# Side-chain variants of a minibinder against a Pseudomonas CdiI immunity protein

A surface that mixes aromatic and aliphatic side chains with charged ones poses an awkward chemical problem: a binder has to cover the greasy parts without stranding polar groups away from water. This site, on a CdiI immunity protein domain-containing protein from Pseudomonas, is such a surface, and the binder is an 80-residue helical miniprotein.

Target sequence, possibly one domain of the protein: MTKSSDMVVLRSLLFVFDIENTIDEAREEVIVSKDINADSELVELFDSLLKSDFLIFQSHEREWFIERISFYLGEGANFDEIFSRITTYFDDDVKDQRHFMRVLLSCLKRYQSEGAENS

Starting binder: RSAAELAREAESAEERLARLERFLEEFKGVKNLSPLLIEVTASQFRIMVDKFKEQHKDEEDRAAARGLLEEVERVARERQ

Predicted starting complex, target first:
């Protein structure tokens, strides 16, 4: 896969935050209430809204997400192809896209470990 | 209603259809998707089309959106 193809697939993880996703007002209110540039609040948001979607994937699919994010972070790549292509309910802009992805990666690794033990 | 939701509601049908077309073209460029990810991506597109149809009543616009959904589903089946 090319970087552009990888980024399209990685972007699908963030669909839960996309304004195109059908909303109840409570979910939207949760998203707008979090400071996505504060690590603990971002983690809460991933745990509450993204974790369940991630765990639906098969184990090797979850490993693909983790490996690809880790790879691009290790290469010093930017994630503009993700963030320029979504419009989210986030109240603020993501100040540091790579840091956002590092926090996401940390969460995904935890979810994968928990999913493997409980399945 | 949030500012993001109000901005989306102000968007013309033409602007929304262009974003749906962009999503479709990006999806066509992806190789080697797992069957589950293909199904999830097609499901996300269906959600977007259903939202569009709730907000736009012009039959030509609705037909254009249905055509895009049919194309995503066709591509998804071919990639299975």
């Amino acid at each position: 896969m090319t970087k552009s193809s990888d980024m399209v697939v990685l972007r699908s993880l963030l669909f839960v935050f996309d304004i195109e996703n059908t909303i109840d007002e409570a979910r939207e209110e949760v998203i707008v209430s979090k400071d996505i540039n504060a690590d603990s609040e971002l983690v809460e948001l991933f745990d509450s809204l993204l974790k369940s979607d991630f765990l639906i994937f098969q184990s090797h699919e979850r490993e693909w997400f983790i490996e690809r994010i880790s790879f691009y972070l290790g290469e010093g790549a930017n994630f503009d192809e993700i963030f320029s292509r979504i419009t989210t309910y986030f109240d603020d802009d993501v100040k540091d896209q790579r840091h956002f992805m590092r926090v996401l990666l940390s969460c995904l690794k935890r979810y994968q470990s928990e999913g493997a033990e409980n399945s | 209603r949030s500012a993001a939701e109000l901005a989306r509601e102000a968007e013309s049908a033409e602007e929304r259809l262009a974003r749906l077309e962009r999503f479709l073209e990006e999806f066509k460029g992806v190789k080697n998707l797992s069957p589950l990810l293909i199904e999830v991506t097609a499901s996300q597109f269906r959600i977007m089309v259903d939202k569009f149809k709730e907000q736009h009543k012009d039959e030509e616009d609705r037909a254009a959106a249905r055509g895009l959904l049919e194309e995503v589903e066709r591509v998804a089946r071919e990639r299975q």

Every structure and effect on binding described here is computed, not measured. Mutations are always in the binder, and each design is built on the best so far, called the working design.

## Design 1: S2A

S2 sits in a loop at the binder's N terminus, with no assignable contacts because the starting design cannot be placed reliably on the target. After S2A, predicted affinity is about level with the start. The placement stays uncertain, so there is nothing structural to interpret, and the start remains the working design.

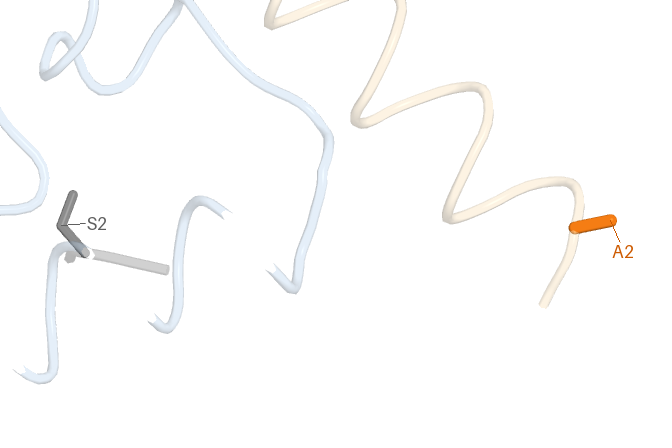
S2A, with the old binder laid onto the new pose, the old side chain gray and the new one orange; target residues, blue in close-ups, are too distant to appear. The close-ups each come from a single predicted structure, whose polar contacts are dashed; the text goes by what most predictions agree on, which may be fewer bonds.

## Design 2: V40S

V40 lies in binder helix 3, likewise without assignable contacts. V40S is predicted to outperform the working design by a wide margin. The binder now takes a definite pose, with S40 against target F57. A plausible reading is that branched valine crowds this spot, whereas the smaller serine lets the helix settle. V40S is carried forward.

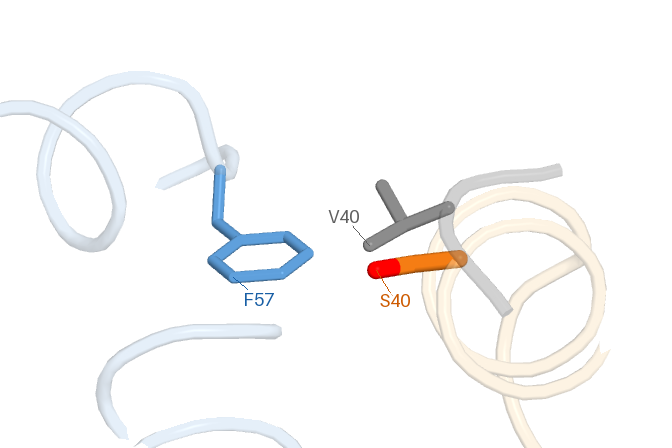
V40S beside target F57.

## Design 3: E26V+L37H

E26, in binder helix 2, forms salt bridges with target R11 and R85, makes a backbone hydrogen bond to S5 and touches V8, though it also lies near the like charge of E81. Binder L37, in helix 3, nestles among target F57, E61, W64 and F65. The computed effect on binding is strongly unfavorable, and no dependable pose remains. Valine cannot pair with arginines, and histidine brings polarity into an aromatic pocket, so either could be responsible.

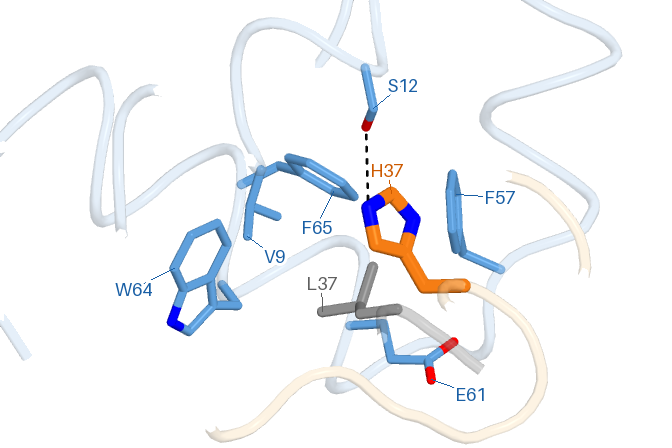
L37H among target V9, S12, F57, E61, W64 and F65.

## Design 4: L37Y+K51H

Binder L37 occupies that aromatic pocket, while K51, farther along helix 3, hydrogen-bonds to target T22. After L37Y+K51H, the binder is expected to lose much of its affinity relative to the working design. Its position becomes uncertain. Tyrosine may be too bulky for the pocket, but its effect cannot be separated from that of replacing the lysine.

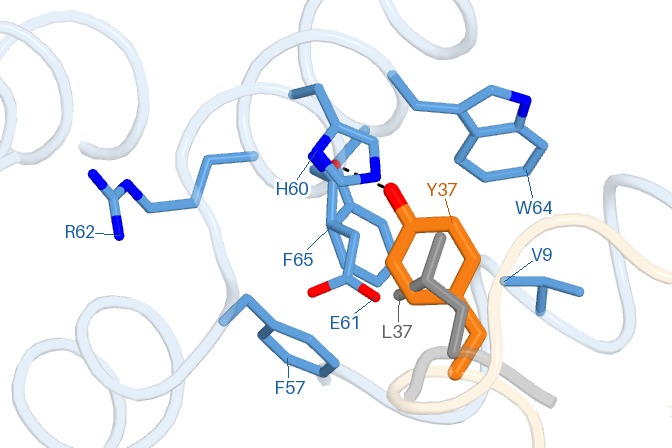
L37Y with target residues including F57, E61, W64 and F65.

## Design 5: Q44R+I47D

Both helix 3 residues rest on target F15, and Q44 also touches target S12 and hydrogen-bonds to its backbone. The pair is predicted to fall far short of the working design.

R44 keeps those contacts and reaches target F57, but D47 finds no stable partner. The pose shifts: binder F23 gains target R11 and F15, while binder R8 loses target E20 and T87, and binder E26 loses its bond to target S5. A carboxylate is a poor neighbor for a phenyl ring, which makes I47D the likelier cause, though it is not isolated.

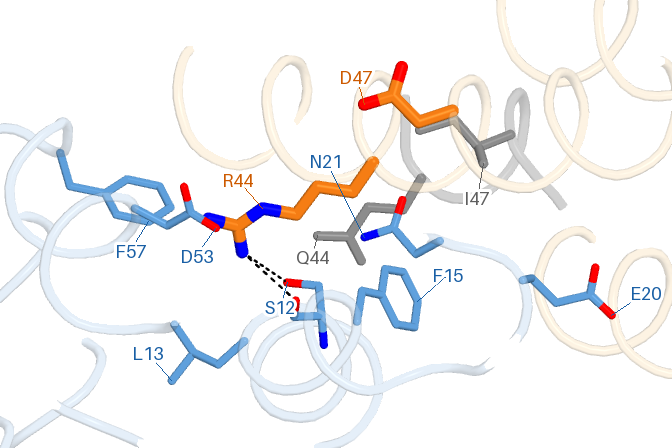
Q44R+I47D with target residues including S12, F15, E20 and F57.

## Design 6: Q44I+K51L

These mutations put aliphatic groups in place of Q44, which contacts target S12 and F15, and K51, which bonds to target T22. Their modelled effect on binding is heavily unfavorable, with no trustworthy placement. Neither new side chain can hydrogen-bond, which may matter, but the loss cannot be assigned to either.

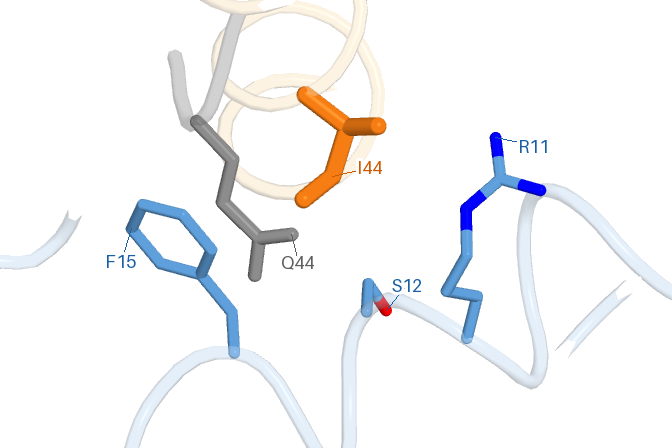
Q44I near target R11, S12 and F15.

## Design 7: E26R

This mutation reverses the charge of the glutamate that pairs with target R11 and R85. After E26R, predicted affinity drops far below that of the working design, and the binder no longer docks convincingly. Here a single mutation is responsible. Facing two arginines with a third probably costs much more than is saved by relieving repulsion from target E81.

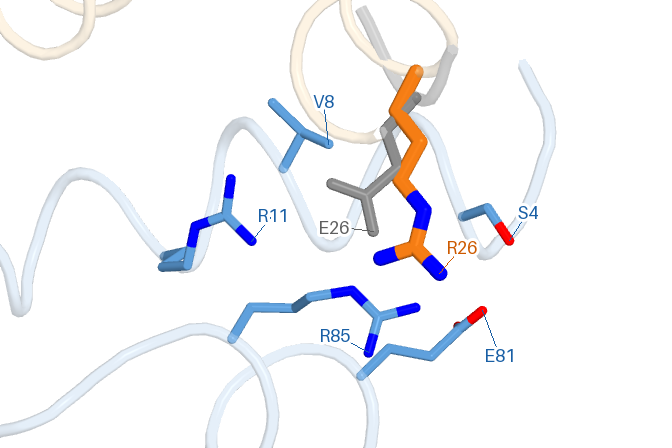
E26R with target S4, V8, R11, E81 and R85.

## Design 8: T41A+Q44R

In binder helix 3, T41 leans on target V8, and Q44 on target S12 and F15. This combination is computed to underperform the working design severely, and its pose is unresolved. Alanine may give up useful packing against target V8, although the arginine could contribute too.

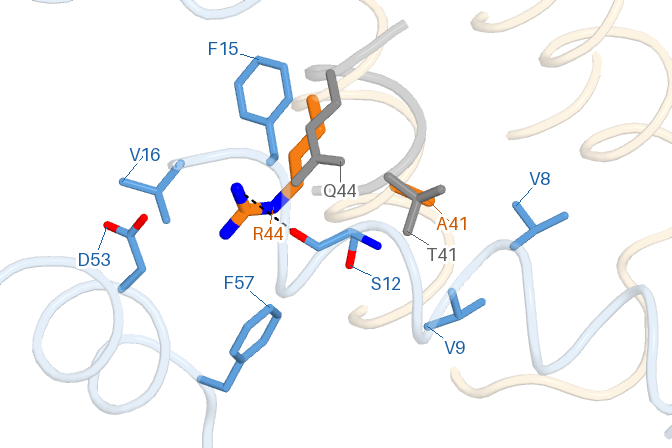
T41A+Q44R with target residues including V8, V9, S12 and F15.

## Design 9: L36R+T41P

L36, early in binder helix 3, lies against target F57 and E61, while T41 touches target V8. The predicted effect on binding is favorable.

R36 stays on target F57, forms a salt bridge with E61, and both touches I56 and hydrogen-bonds to its backbone. Binder P41 spreads across target V8, V9 and S12. Nearby, binder S40 gains a hydrogen bond to target S12, and target V9 exchanges binder L33 for L37. Arginine seems suited to the pocket's rim, offering a nonpolar stem and a charged tip. Proline usually strains a helix, but its compact ring appears to fit here. Neither can take sole credit, and both join V40S in the working design.

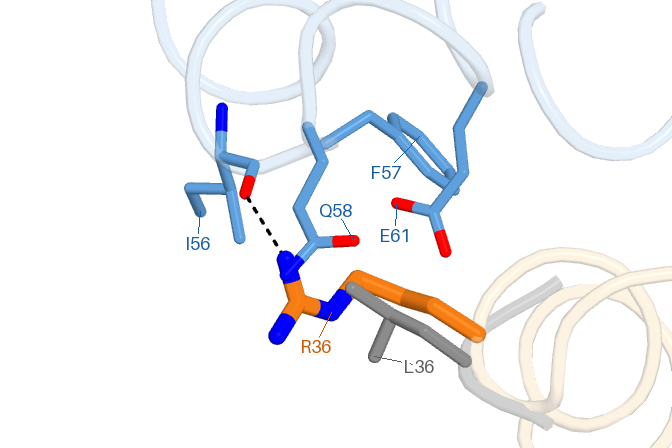
L36R with target I56, F57, Q58 and E61.

## Design 10: Q44R

In the new working design, binder Q44 touches only target F15. After Q44R alone, affinity is expected to be about unchanged, so the glutamine stays. R44 also lies on target F15, and binder M48 picks up target E20. This tolerance casts suspicion on I47D and T41A in designs 5 and 8, although those had a different background.

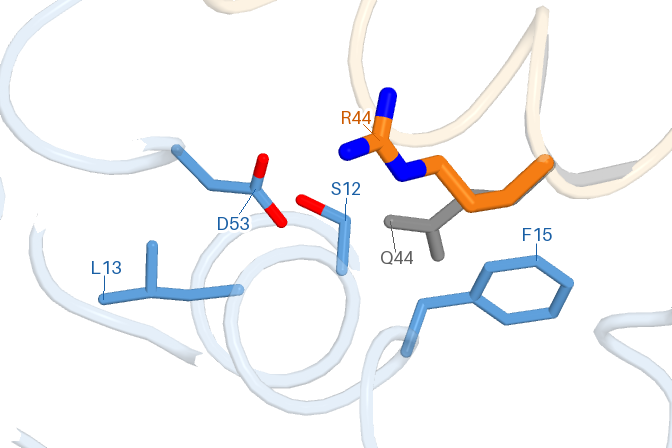
Q44R with target S12, L13, F15 and D53.

## Design 11: V30N+L37A

V30, in the loop between binder helices 2 and 3, covers target M1, S5 and V9. Binder L37 fills the aromatic pocket and now touches target V9 too. The variant is predicted to trail the working design by a long way, with no settled binding mode. Both mutations remove hydrophobic surface: alanine probably leaves a cavity, and asparagine is a polar substitute for valine.

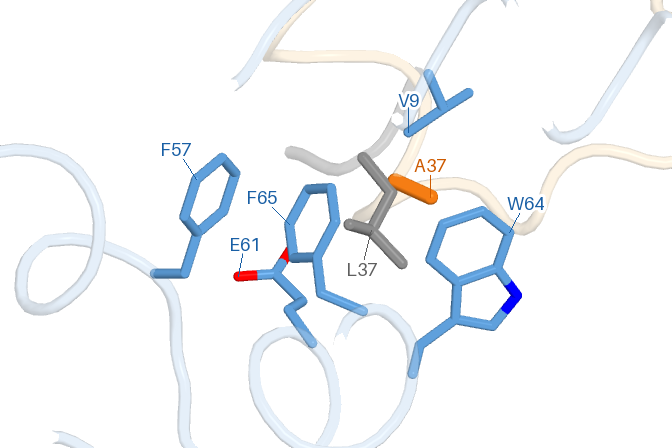
L37A with target V9, F57, E61, W64 and F65.

## Design 12: L37R

This time L37, surrounded by target V9, F57, E61, W64 and F65, changes alone. The computed effect on binding is sharply unfavorable, and the binder cannot be placed with confidence. Although target E61 offers an opposite charge, the cost of burying a guanidinium group in this largely nonpolar pocket probably dominates.

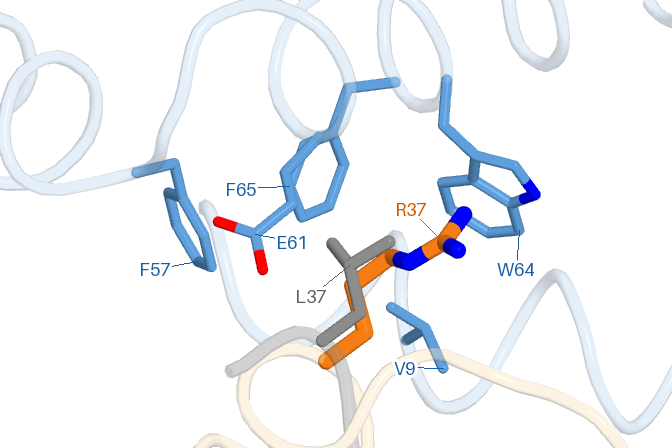
L37R with target V9, F57, E61, W64 and F65.

## Design 13: R36K

Binder R36 contacts target I56 and F57 and pairs with E61. After R36K, predicted affinity is on a par with the working design, which keeps its arginine. Lysine preserves the hydrogen bond to the target I56 backbone and the contact with F57, and meets E61 through packing and a backbone hydrogen bond. The salt bridge itself therefore seems dispensable.

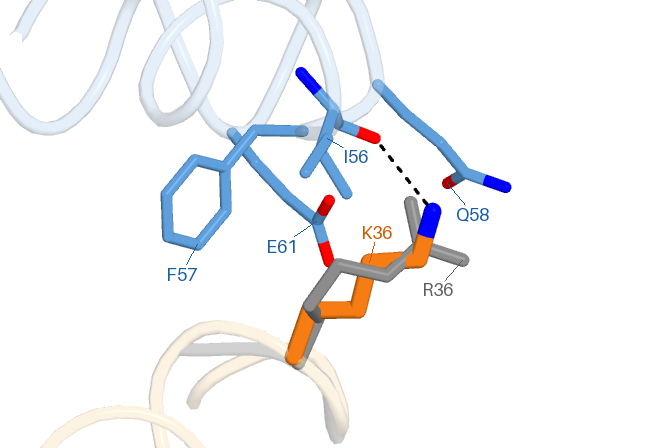
R36K with target I56, F57, Q58 and E61.

## Design 14: R16P+F23N

In binder helix 2, R16 forms a salt bridge with target E20, and F23 rests on target V8. The pair is modelled to underperform the working design.

P16 has no lasting target contact, and N23 only grazes target R11. Helix 1 also loosens, with binder E5 leaving target Y89 and binder R8 leaving target I19 and E20. New contacts from binder G29, V30 and R36 evidently do not compensate. Proline may disturb the helix, and asparagine gives up aromatic packing, but their shares are unknown.

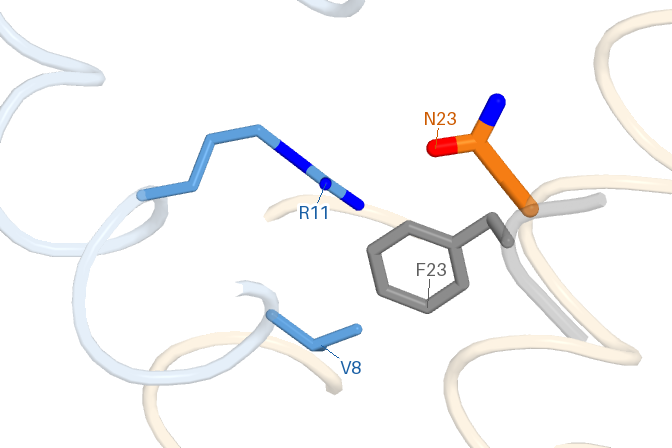
F23N near target V8 and R11.

## Design 15: I47L

I47, in binder helix 3, sits against target F15. The predicted effect of I47L on binding is essentially neutral, and isoleucine is retained. Leucine covers the same ring, and binder M48 gains target E20. Taken with design 5, this suggests that hydrophobic character matters more here than branching.

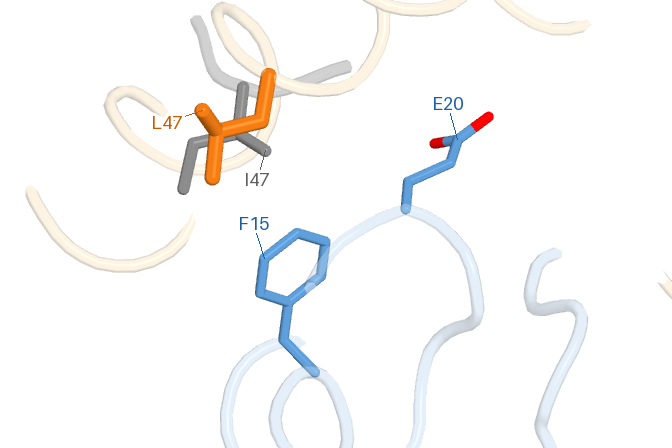
I47L with target F15 and E20.

## Design 16: Q44V

Binder Q44 lies on target F15, a helical turn before binder I47. After Q44V, the binder is expected to match the working design in affinity, and the mutation is not kept. Valine touches target S12 and F15, while binder L37 loses target V9. Since glutamine, arginine and valine all serve in this background, position 44 appears to need only modest packing. That cautions against blaming Q44I alone for design 6.

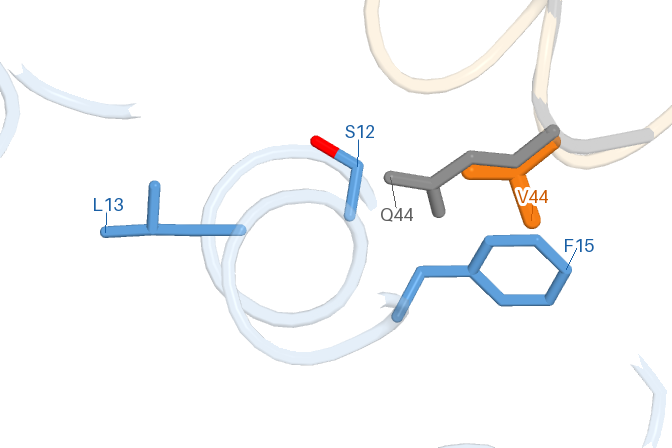
Q44V with target S12, L13 and F15.

## Design 17: S34K+L37M

Binder loop residue S34 touches and hydrogen-bonds to target E61, beside the pocket holding L37. This variant is predicted to bind less well than the working design.

K34 lies against target H60 and E61 without the hydrogen bond. M37 keeps the aromatic contacts but cedes target V9 to binder L33. Binder S40 loses target S12 and F57, and P41 loses target V8, while binder M48 and K51 gain contacts farther along. Helix 3 may be seated less snugly, through either mutation.

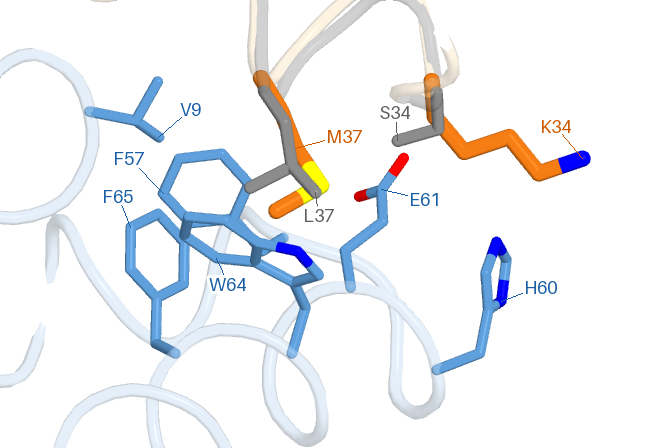
S34K+L37M with target V9, F57, H60, E61, W64 and F65.

## The final design

The best overall is design 9, carrying L36R+V40S+T41P. It is predicted to bind far better than the start, with a confidently modelled interface.

Final sequence: RSAAELAREAESAEERLARLERFLEEFKGVKNLSPRLIESPASQFRIMVDKFKEQHKDEEDRAAARGLLEEVERVARERQ

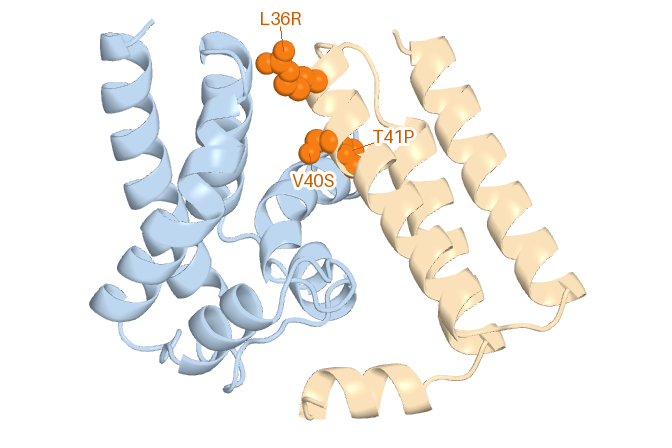
The whole final complex, target pale blue and binder pale orange, with side chains that differ from the start as orange spheres.

## What this target wants from a binder

The predictions favor leucine at binder position 37, in the pocket lined by target V9, F57, W64 and F65, and glutamate at 26, facing target R11 and R85. Every design that replaces either fares worse, and arginine alone at either position is enough for a large predicted loss.

Along helix 3, they favor serine over valine at 40, against target F57 and S12. They also favor proline at 41 together with arginine or lysine at 36, on the rim by target I56 and E61. Over target F15, binder position 47 accepts isoleucine or leucine, and 44 is permissive in the final background.

Evidence from paired mutations is less certain, but it supports keeping binder F23 and V30 hydrophobic near target V8 and V9, and preserving the polar links from binder R16 and S34 to target E20 and E61, respectively. It also argues against an acid at 47, alanine at 41 and proline at 16.